Changes to a minibinder against an Adineta F-BAR domain-containing protein

The starting design was a 90-residue minibinder, modelled with two helices and a terminal loop lying along a largely helical target, a sequence from an Adineta F-BAR domain-containing protein. All structures and binding outcomes here were computed, and none was measured.

Target: MTEQFRDCFVGEKGYDALKKLMRSGNELCTDIAKCWQERYDVEIAYAKGLRKNSEAFQKLAGRSKGSLVEALTTVSTQTNNESEAHNLLANVLLNKISLPMKNLTDTQSKARKPVNKEN

Starting design: DDDDIEAATKALFKELRKQLAKQGKEQDKELDEIYEDVEQNPDDPELKKKGLKFIKDVKKNMKEQRKMLPKILDVIEHIEIGGDPKDLVN

Here is the predicted structure of the unmutated complex.
Amino acid sequence: MTEQFRDCFVGEKGYDALKKLMRSGNELCTDIAKCWQERYDVEIAYAKGLRKNSEAFQKLAGRSKGSLVEALTTVSTQTNNESEAHNLLANVLLNKISLPMKNLTDTQSKARKPVNKEN
Amino acid sequence: DDDDIEAATKALFKELRKQLAKQGKEQDKELDEIYEDVEQNPDDPELKKKGLKFIKDVKKNMKEQRKMLPKILDVIEHIEIGGDPKDLVN
């Protein structure tokens, strides 16, 4: 926030109102981005757990006989597919929610940059 | 009941979009009042011009924020109703 623009206002009310409006909008976007970043972390952890579980089923299939081998391998493959689906979901959460919200919070920096450059 | 939960979720997101639109109109009104406040200050024409331009730029940036939020809410709603994440990938 630039101190030079404070002098544009008749007293401090208008400047304080503008600062408050800009801050409240950035805080909401930052809070939303943080909440969805936490959901991203959950999805990544879940995907890692599913991958480990898929590996456990594959090991069990490797020491099994008969039709049980095919059944356990199918469970392993489907569990890994579920892991990859949650990795995809995590990428969507990051790229379509969290990062766009963070880019919106860059508004305060952009407002400062035009003033500094043109001064 | 799953149908009731999906309907309630969609109704919630419809209300959220409505409240965001209302909030945006209130923001524009407040910015217009601040603009008028600066416009009435006669002391320094150059500083006044820069102040009015700054307020216009803030209003423009807030309008861009308001355009993005509904799009993000569409993504969130899709996920919350159990939609396929593949539908959201470019």

The binder's first helix set Q27, L31, I34 and V38 against the target between C8 and L21, and its N41 hydrogen-bonded to the backbone of target D7 and C8. The second helix ran from target F5, past M22, L104 and I97, to L89. The terminal loop rested on target L88, L89 and V92. Each trial changed the best design so far, called the reference.

Trial 1 made L88Q in the terminal loop. Of the two designs, the reference was the better predicted binder. The binder's L88 had rested on target V92, and the variant could not be placed reliably. A polar amide was probably a poor substitute for leucine on this nonpolar patch.

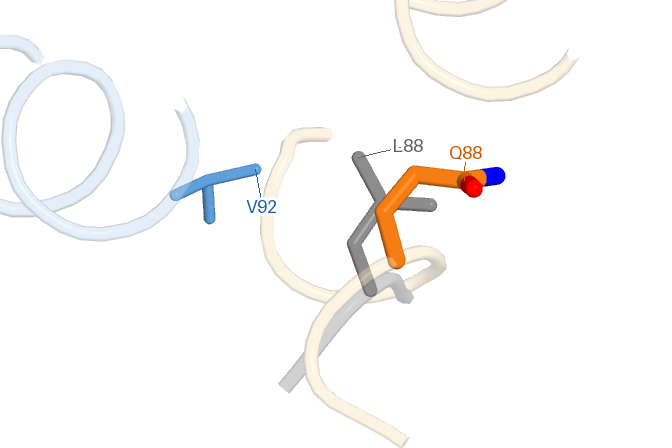
L88Q near target V92, with the old side chain gray, the new one orange and target residues blue. Each close-up shows one of several predicted models, with close polar atoms joined by dashes; some don't hold up in repeat predictions, and the text doesn't count them.

Trial 2, I72A/I79M in the second helix, gave essentially no change in predicted affinity. Alanine at 72 kept target I97 and exchanged M101 for W36, while methionine at 79 stayed on target L89. Elsewhere, the binder's N61 and E64 gained contact with target L104 as M68 lost it, and other contacts along the helix shifted. Gains and losses may have cancelled, and the starting design remained the reference.

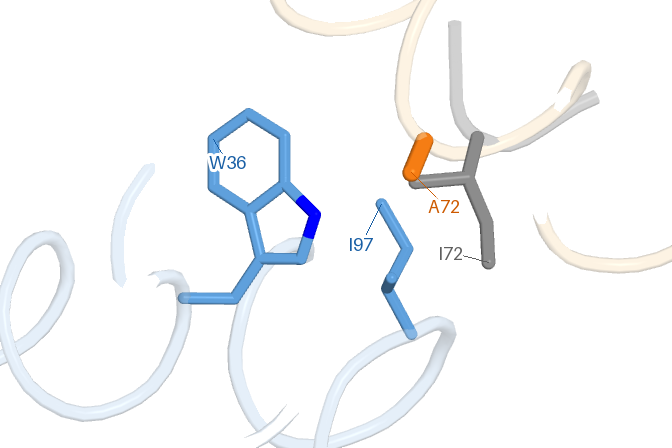
I72A with target W36 and I97, the old binder laid onto the new pose.

Trial 3, D37S/N41D in the first helix, was a probable impairment of predicted binding. The binder's D37 had only grazed target F9, V10 and G14, whereas N41 had bonded to the backbone of target D7 and C8. No dependable pose emerged. Aspartate lacks asparagine's side-chain hydrogen-bond donor and may have been repelled by target D7, although D37S could also have contributed.

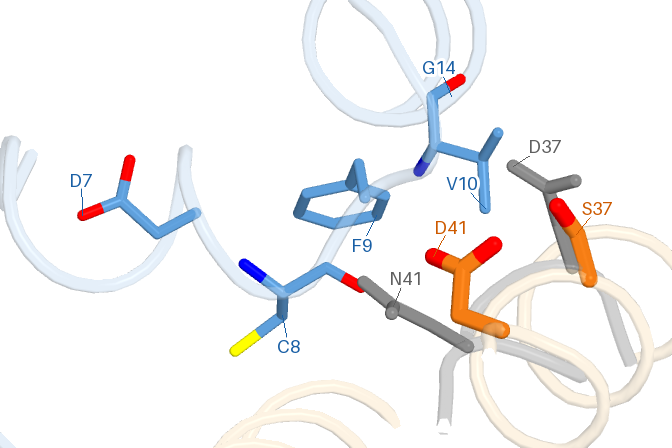
D37S/N41D near target D7, C8, F9, V10 and G14, the variant laid onto the earlier pose.

Trial 4, G51M/I76Y in the second helix, was predicted to make the binder looser. The binder's G51 had sat at the edge of target F5 and C8, and I76 had lain against target W36 and I97. The variant's placement was uncertain. Both changes added bulk, so crowding at either site was plausible.

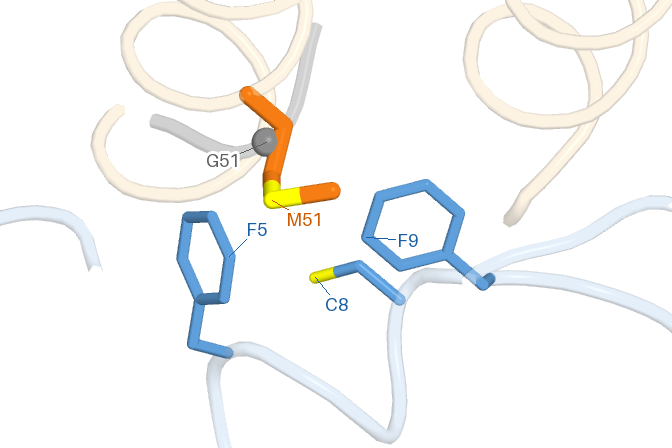
G51M with target F5, C8 and F9.

In trial 5, V38L in the first helix, taken on its own, appeared binding-neutral in the model. Valine had touched target C8 and F9, while leucine touched only C8. The position seemed to tolerate a slightly longer aliphatic side chain without benefiting from it, and valine was retained.

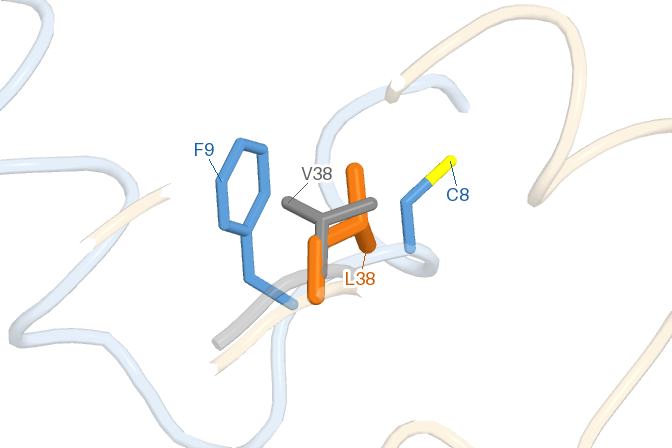
V38L with target C8 and F9.

Trial 6, I72P/E80R in the second helix, reduced predicted binding. The binder's I72 had covered target I97 and M101, and E80 had merely brushed target W36 and R39. The variant found no convincing pose. Proline may have distorted the helix, or arginine may have been repelled by target R39; the trial did not separate these effects.

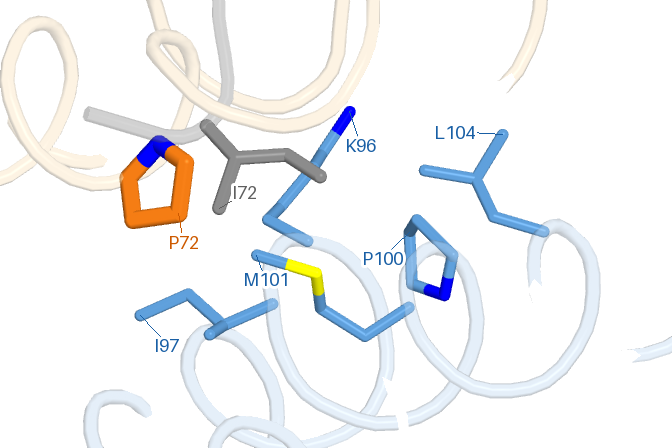
I72P near target K96, I97, P100, M101 and L104, the variant laid onto the earlier pose.

Trial 7 combined V75G in the second helix with L88Y in the terminal loop. The reference was expected to bind better than this variant, which could not be positioned with confidence. Glycine removed the side chain that had met target K96 and I97, and it tends to weaken helices. Tyrosine put a larger, partly polar ring where leucine had met target V92. Either could have accounted for the result.

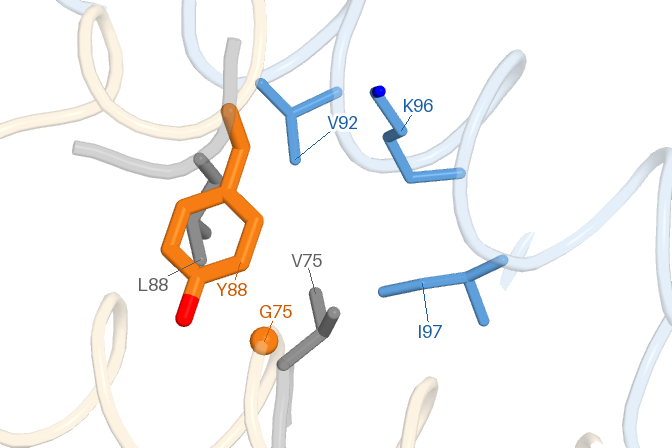
V75G/L88Y with target V92, K96 and I97.

Trial 8, P42Q in the loop between the helices, gave a gain in predicted affinity. Proline had made no lasting contact, whereas glutamine hydrogen-bonded to the backbone of target D7 and C8 and lay against V10. The binder's K50 also gained a bond to the backbone of target Q4 and contact with C8, and E30 reached target L21. Unlike proline, glutamine can donate hydrogen bonds, which probably helped secure this end of the interface. The variant became the reference.

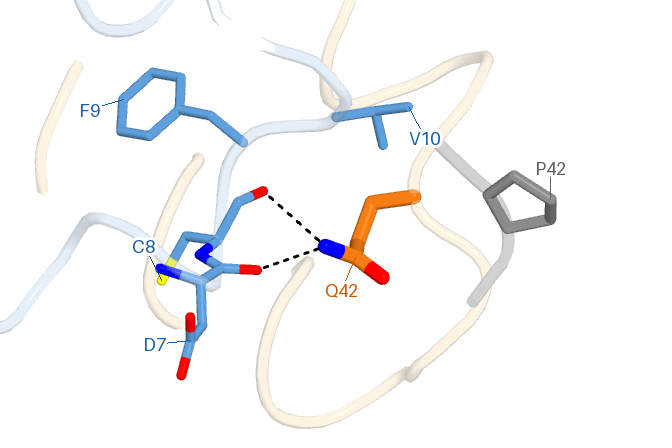
P42Q with target D7, C8, F9 and V10, the old binder laid onto the new pose.

Trial 9, Q65N in the second helix, was a probable wash for predicted binding. Glutamine had touched target G25, C29 and L104. The shorter asparagine kept only L104 but added a hydrogen bond to its backbone, which may have offset the lost reach. The change was not carried forward.

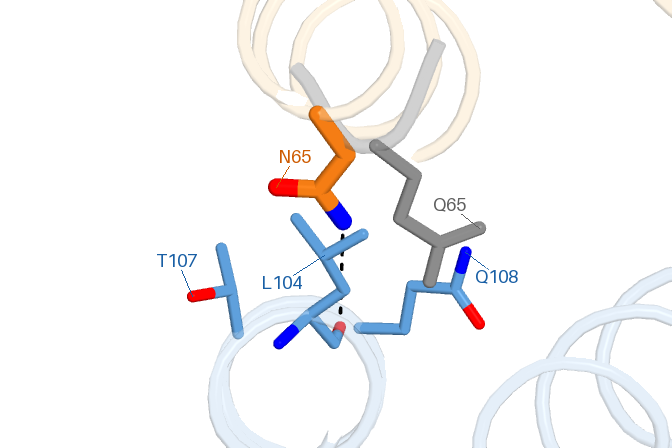
Q65N with target L104, T107 and Q108, the old binder laid onto the new pose.

Trial 10, L47Y/Q65I in the second helix, likely made the binder looser, according to the model. Tyrosine kept leucine's contacts with target D7 and C8 and added a hydrogen bond to D7. Isoleucine kept target C29 and L104 but lost G25. The binder's K50, however, lost its hold on target Q4, F5 and C8. The nearby tyrosine may have displaced it, but neither change was tested alone.

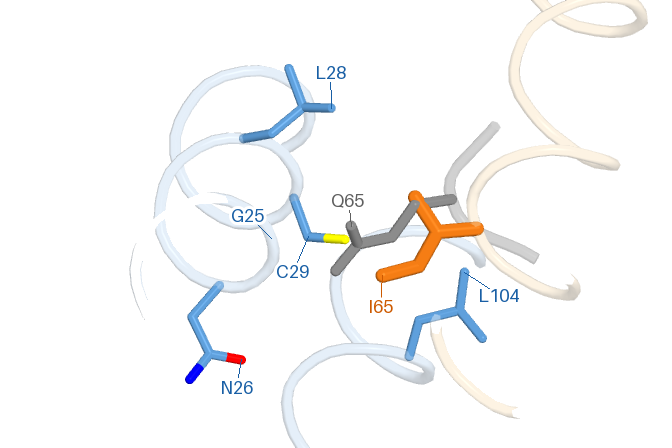
Q65I with target G25, N26, L28, C29 and L104.

In trial 11, I72E/N90V appeared to disfavor binding in the prediction. Glutamate in the second helix kept target I97 but lost M101. At the binder's terminus, where asparagine had only skimmed target K96, valine bonded to it through its own backbone. The binder's distant K50 again lost its contacts. Since alanine at 72 had been tolerated alongside I79M, a charge on this nonpolar surface was a likelier cause than the loss of M101.

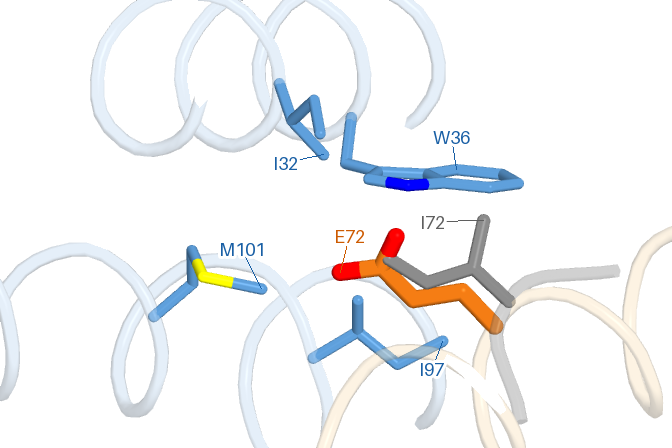
I72E with target I32, W36, I97 and M101.

Trial 12, V58F in the second helix, lowered predicted affinity. Phenylalanine kept valine's contacts with target L18 and M22 and added L21 and A111, and the binder's F54 also reached A111. Yet K50 of the binder came away from target Q4, F5 and C8. The ring may have been too large to let the helix settle as before, despite touching more of the target.

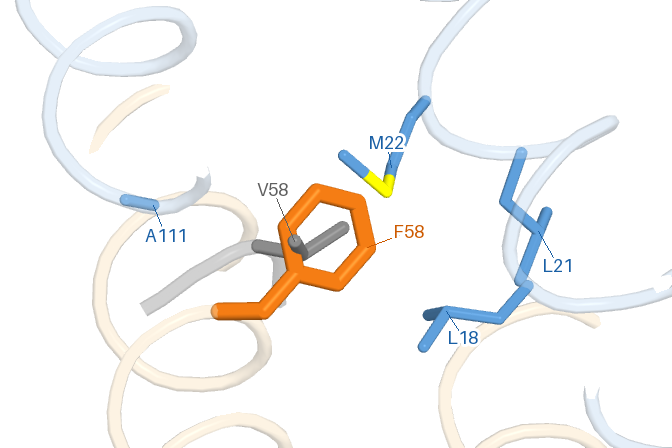
V58F with target L18, L21, M22 and A111.

Trial 13 made N61F/V75I in the second helix, and the variant was the better predicted binder of the two. Phenylalanine, like asparagine before it, had only slight contact with target L104 and T107. Isoleucine kept valine's contact with target I97 and extended to K96, whose side chain has a long nonpolar stem. That offered a possible explanation, although neither change was isolated. Both joined P42Q in the reference.

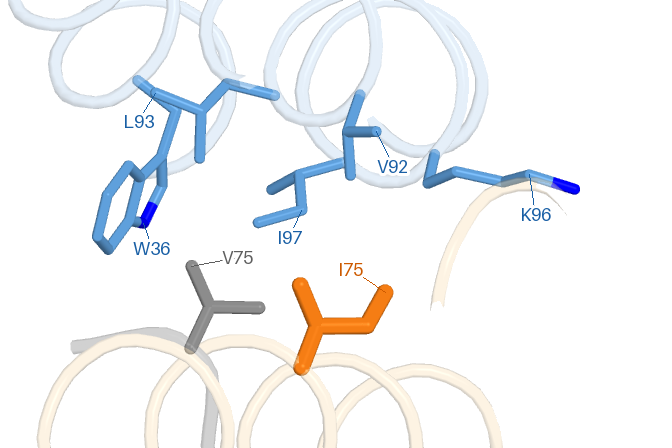
V75I with target W36, V92, L93, K96 and I97.

Trial 14, K50R/I79L in the second helix, left predicted affinity about the same. Arginine preserved lysine's bond to the backbone of target Q4 but not its contacts with F5 and C8. Leucine stayed on target L89. The hydrogen bond may therefore have mattered more at 50 than the packing. The reference was unchanged.

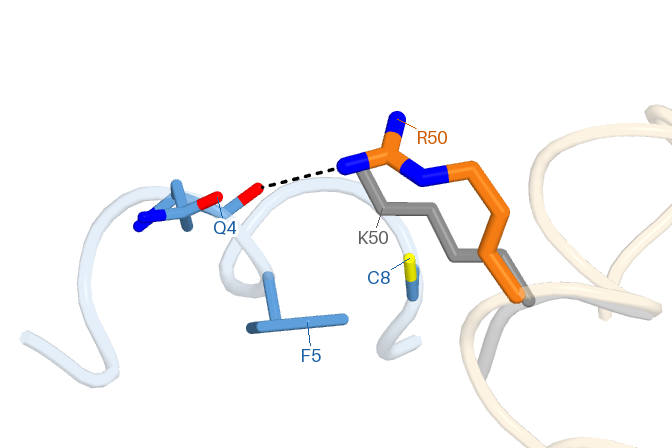
K50R with target Q4, F5 and C8.

Trial 15, V38F/N41M in the first helix, was a probable setback for predicted binding. Position 38 moved from target F9 to G11, G14 and Y15, and position 41 from target V10 to D7. The binder's D37, L47 and I55 gained contacts, but I34 lost target F9 and Q42 lost its bonds to target D7 and C8. The larger side chains seemed to have shifted this end of the interface at the expense of those bonds.

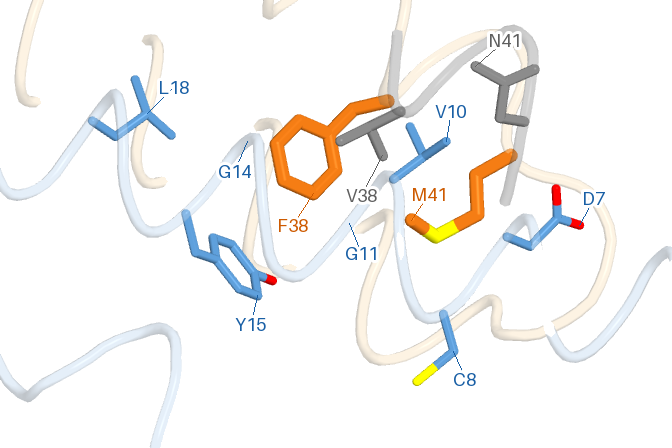
V38F/N41M with target D7, C8, V10, G11, G14, Y15 and L18.

Trial 16 applied Q65N to the current reference and was predicted to make the binder much looser. Glutamine had rested on target C29, while asparagine only grazed C29, M101 and L104, without the backbone bond seen in trial 9. The binder's E30 also lost target L21, and F54 lost target T2. The same change had been neutral before N61F/V75I, so its effect apparently depended on its surroundings. The contacts did not fully explain the size of the drop.

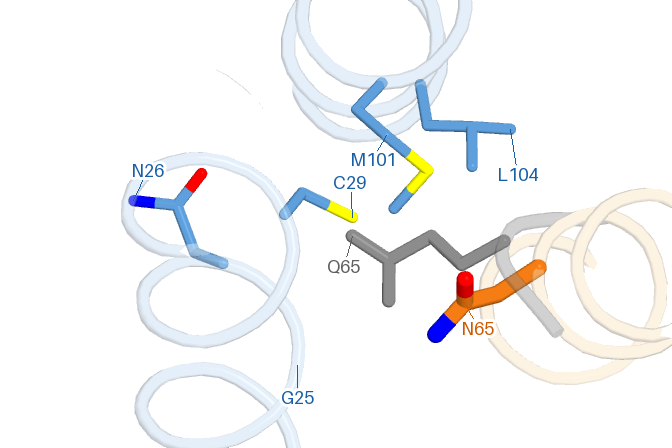
Q65N with target G25, N26, C29, M101 and L104.

In trial 17, L31I/V89M appeared to favor binding in the model. In the first helix, isoleucine only brushed target L18 and L21, where leucine had sat against L21. In the terminal loop, the longer methionine kept target L88 and added V92, although the binder's P85 left target L89. The binder's F61 gained a backbone hydrogen bond to target Q108, and E64 bonded to Q108 and met target L104. Broader loop packing and these new bonds may have helped, but neither change could be credited alone. Both were kept.

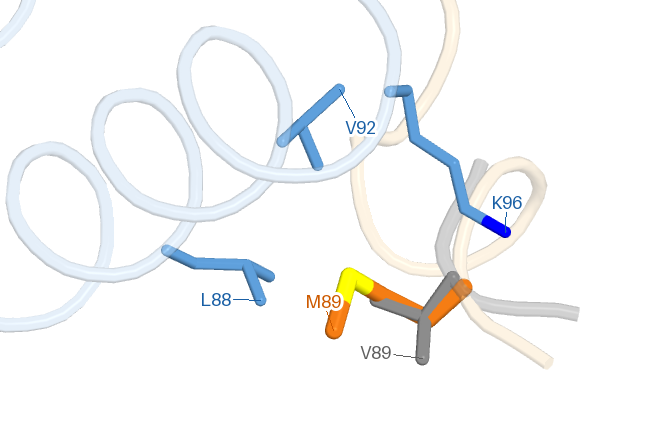
V89M with target L88, V92 and K96.

The best design overall carried L31I/P42Q/N61F/V75I/V89M. It was predicted to bind far better than the starting design, with a confidently modelled interface.

Final design: DDDDIEAATKALFKELRKQLAKQGKEQDKEIDEIYEDVEQNQDDPELKKKGLKFIKDVKKFMKEQRKMLPKILDIIEHIEIGGDPKDLMN

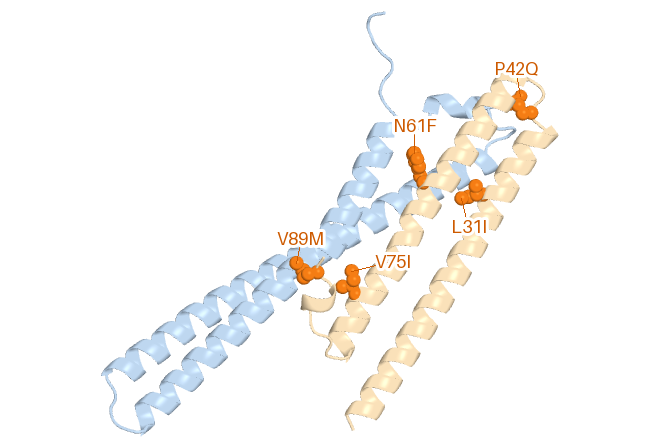
The final complex, with the target pale blue, the binder pale orange and side chains that differ from the start as orange spheres.

Overall, the predictions favored an extended nonpolar face supported by hydrogen bonds. Binder I34, V38, F54, I55 and V58 covered the target patch around F9, L18 and M22. Beside it, the preferred designs had glutamine at 42, bonding to the backbone of target D7 and C8, and a long donor, lysine or arginine, at 50 for target Q4. Midway along, binder F61, E64 and Q65 bonded to target Q108, with glutamine the safest choice at 65. Farther on, aliphatic side chains at 72, 75, 76 and 79 suited target I97, K96, W36 and L89, while binder L88 and M89 covered target V92.

The predictions disfavored phenylalanine at 58, glutamine at 88 and, in the later background, asparagine at 65. Paired changes also cautioned, less directly, against added bulk at 38, 47, 51, 76 and 88, aspartate or methionine at 41, proline or glutamate at 72, and glycine at 75. New contacts brought no predicted benefit when the hydrogen bonds from binder positions 42 or 50 were lost.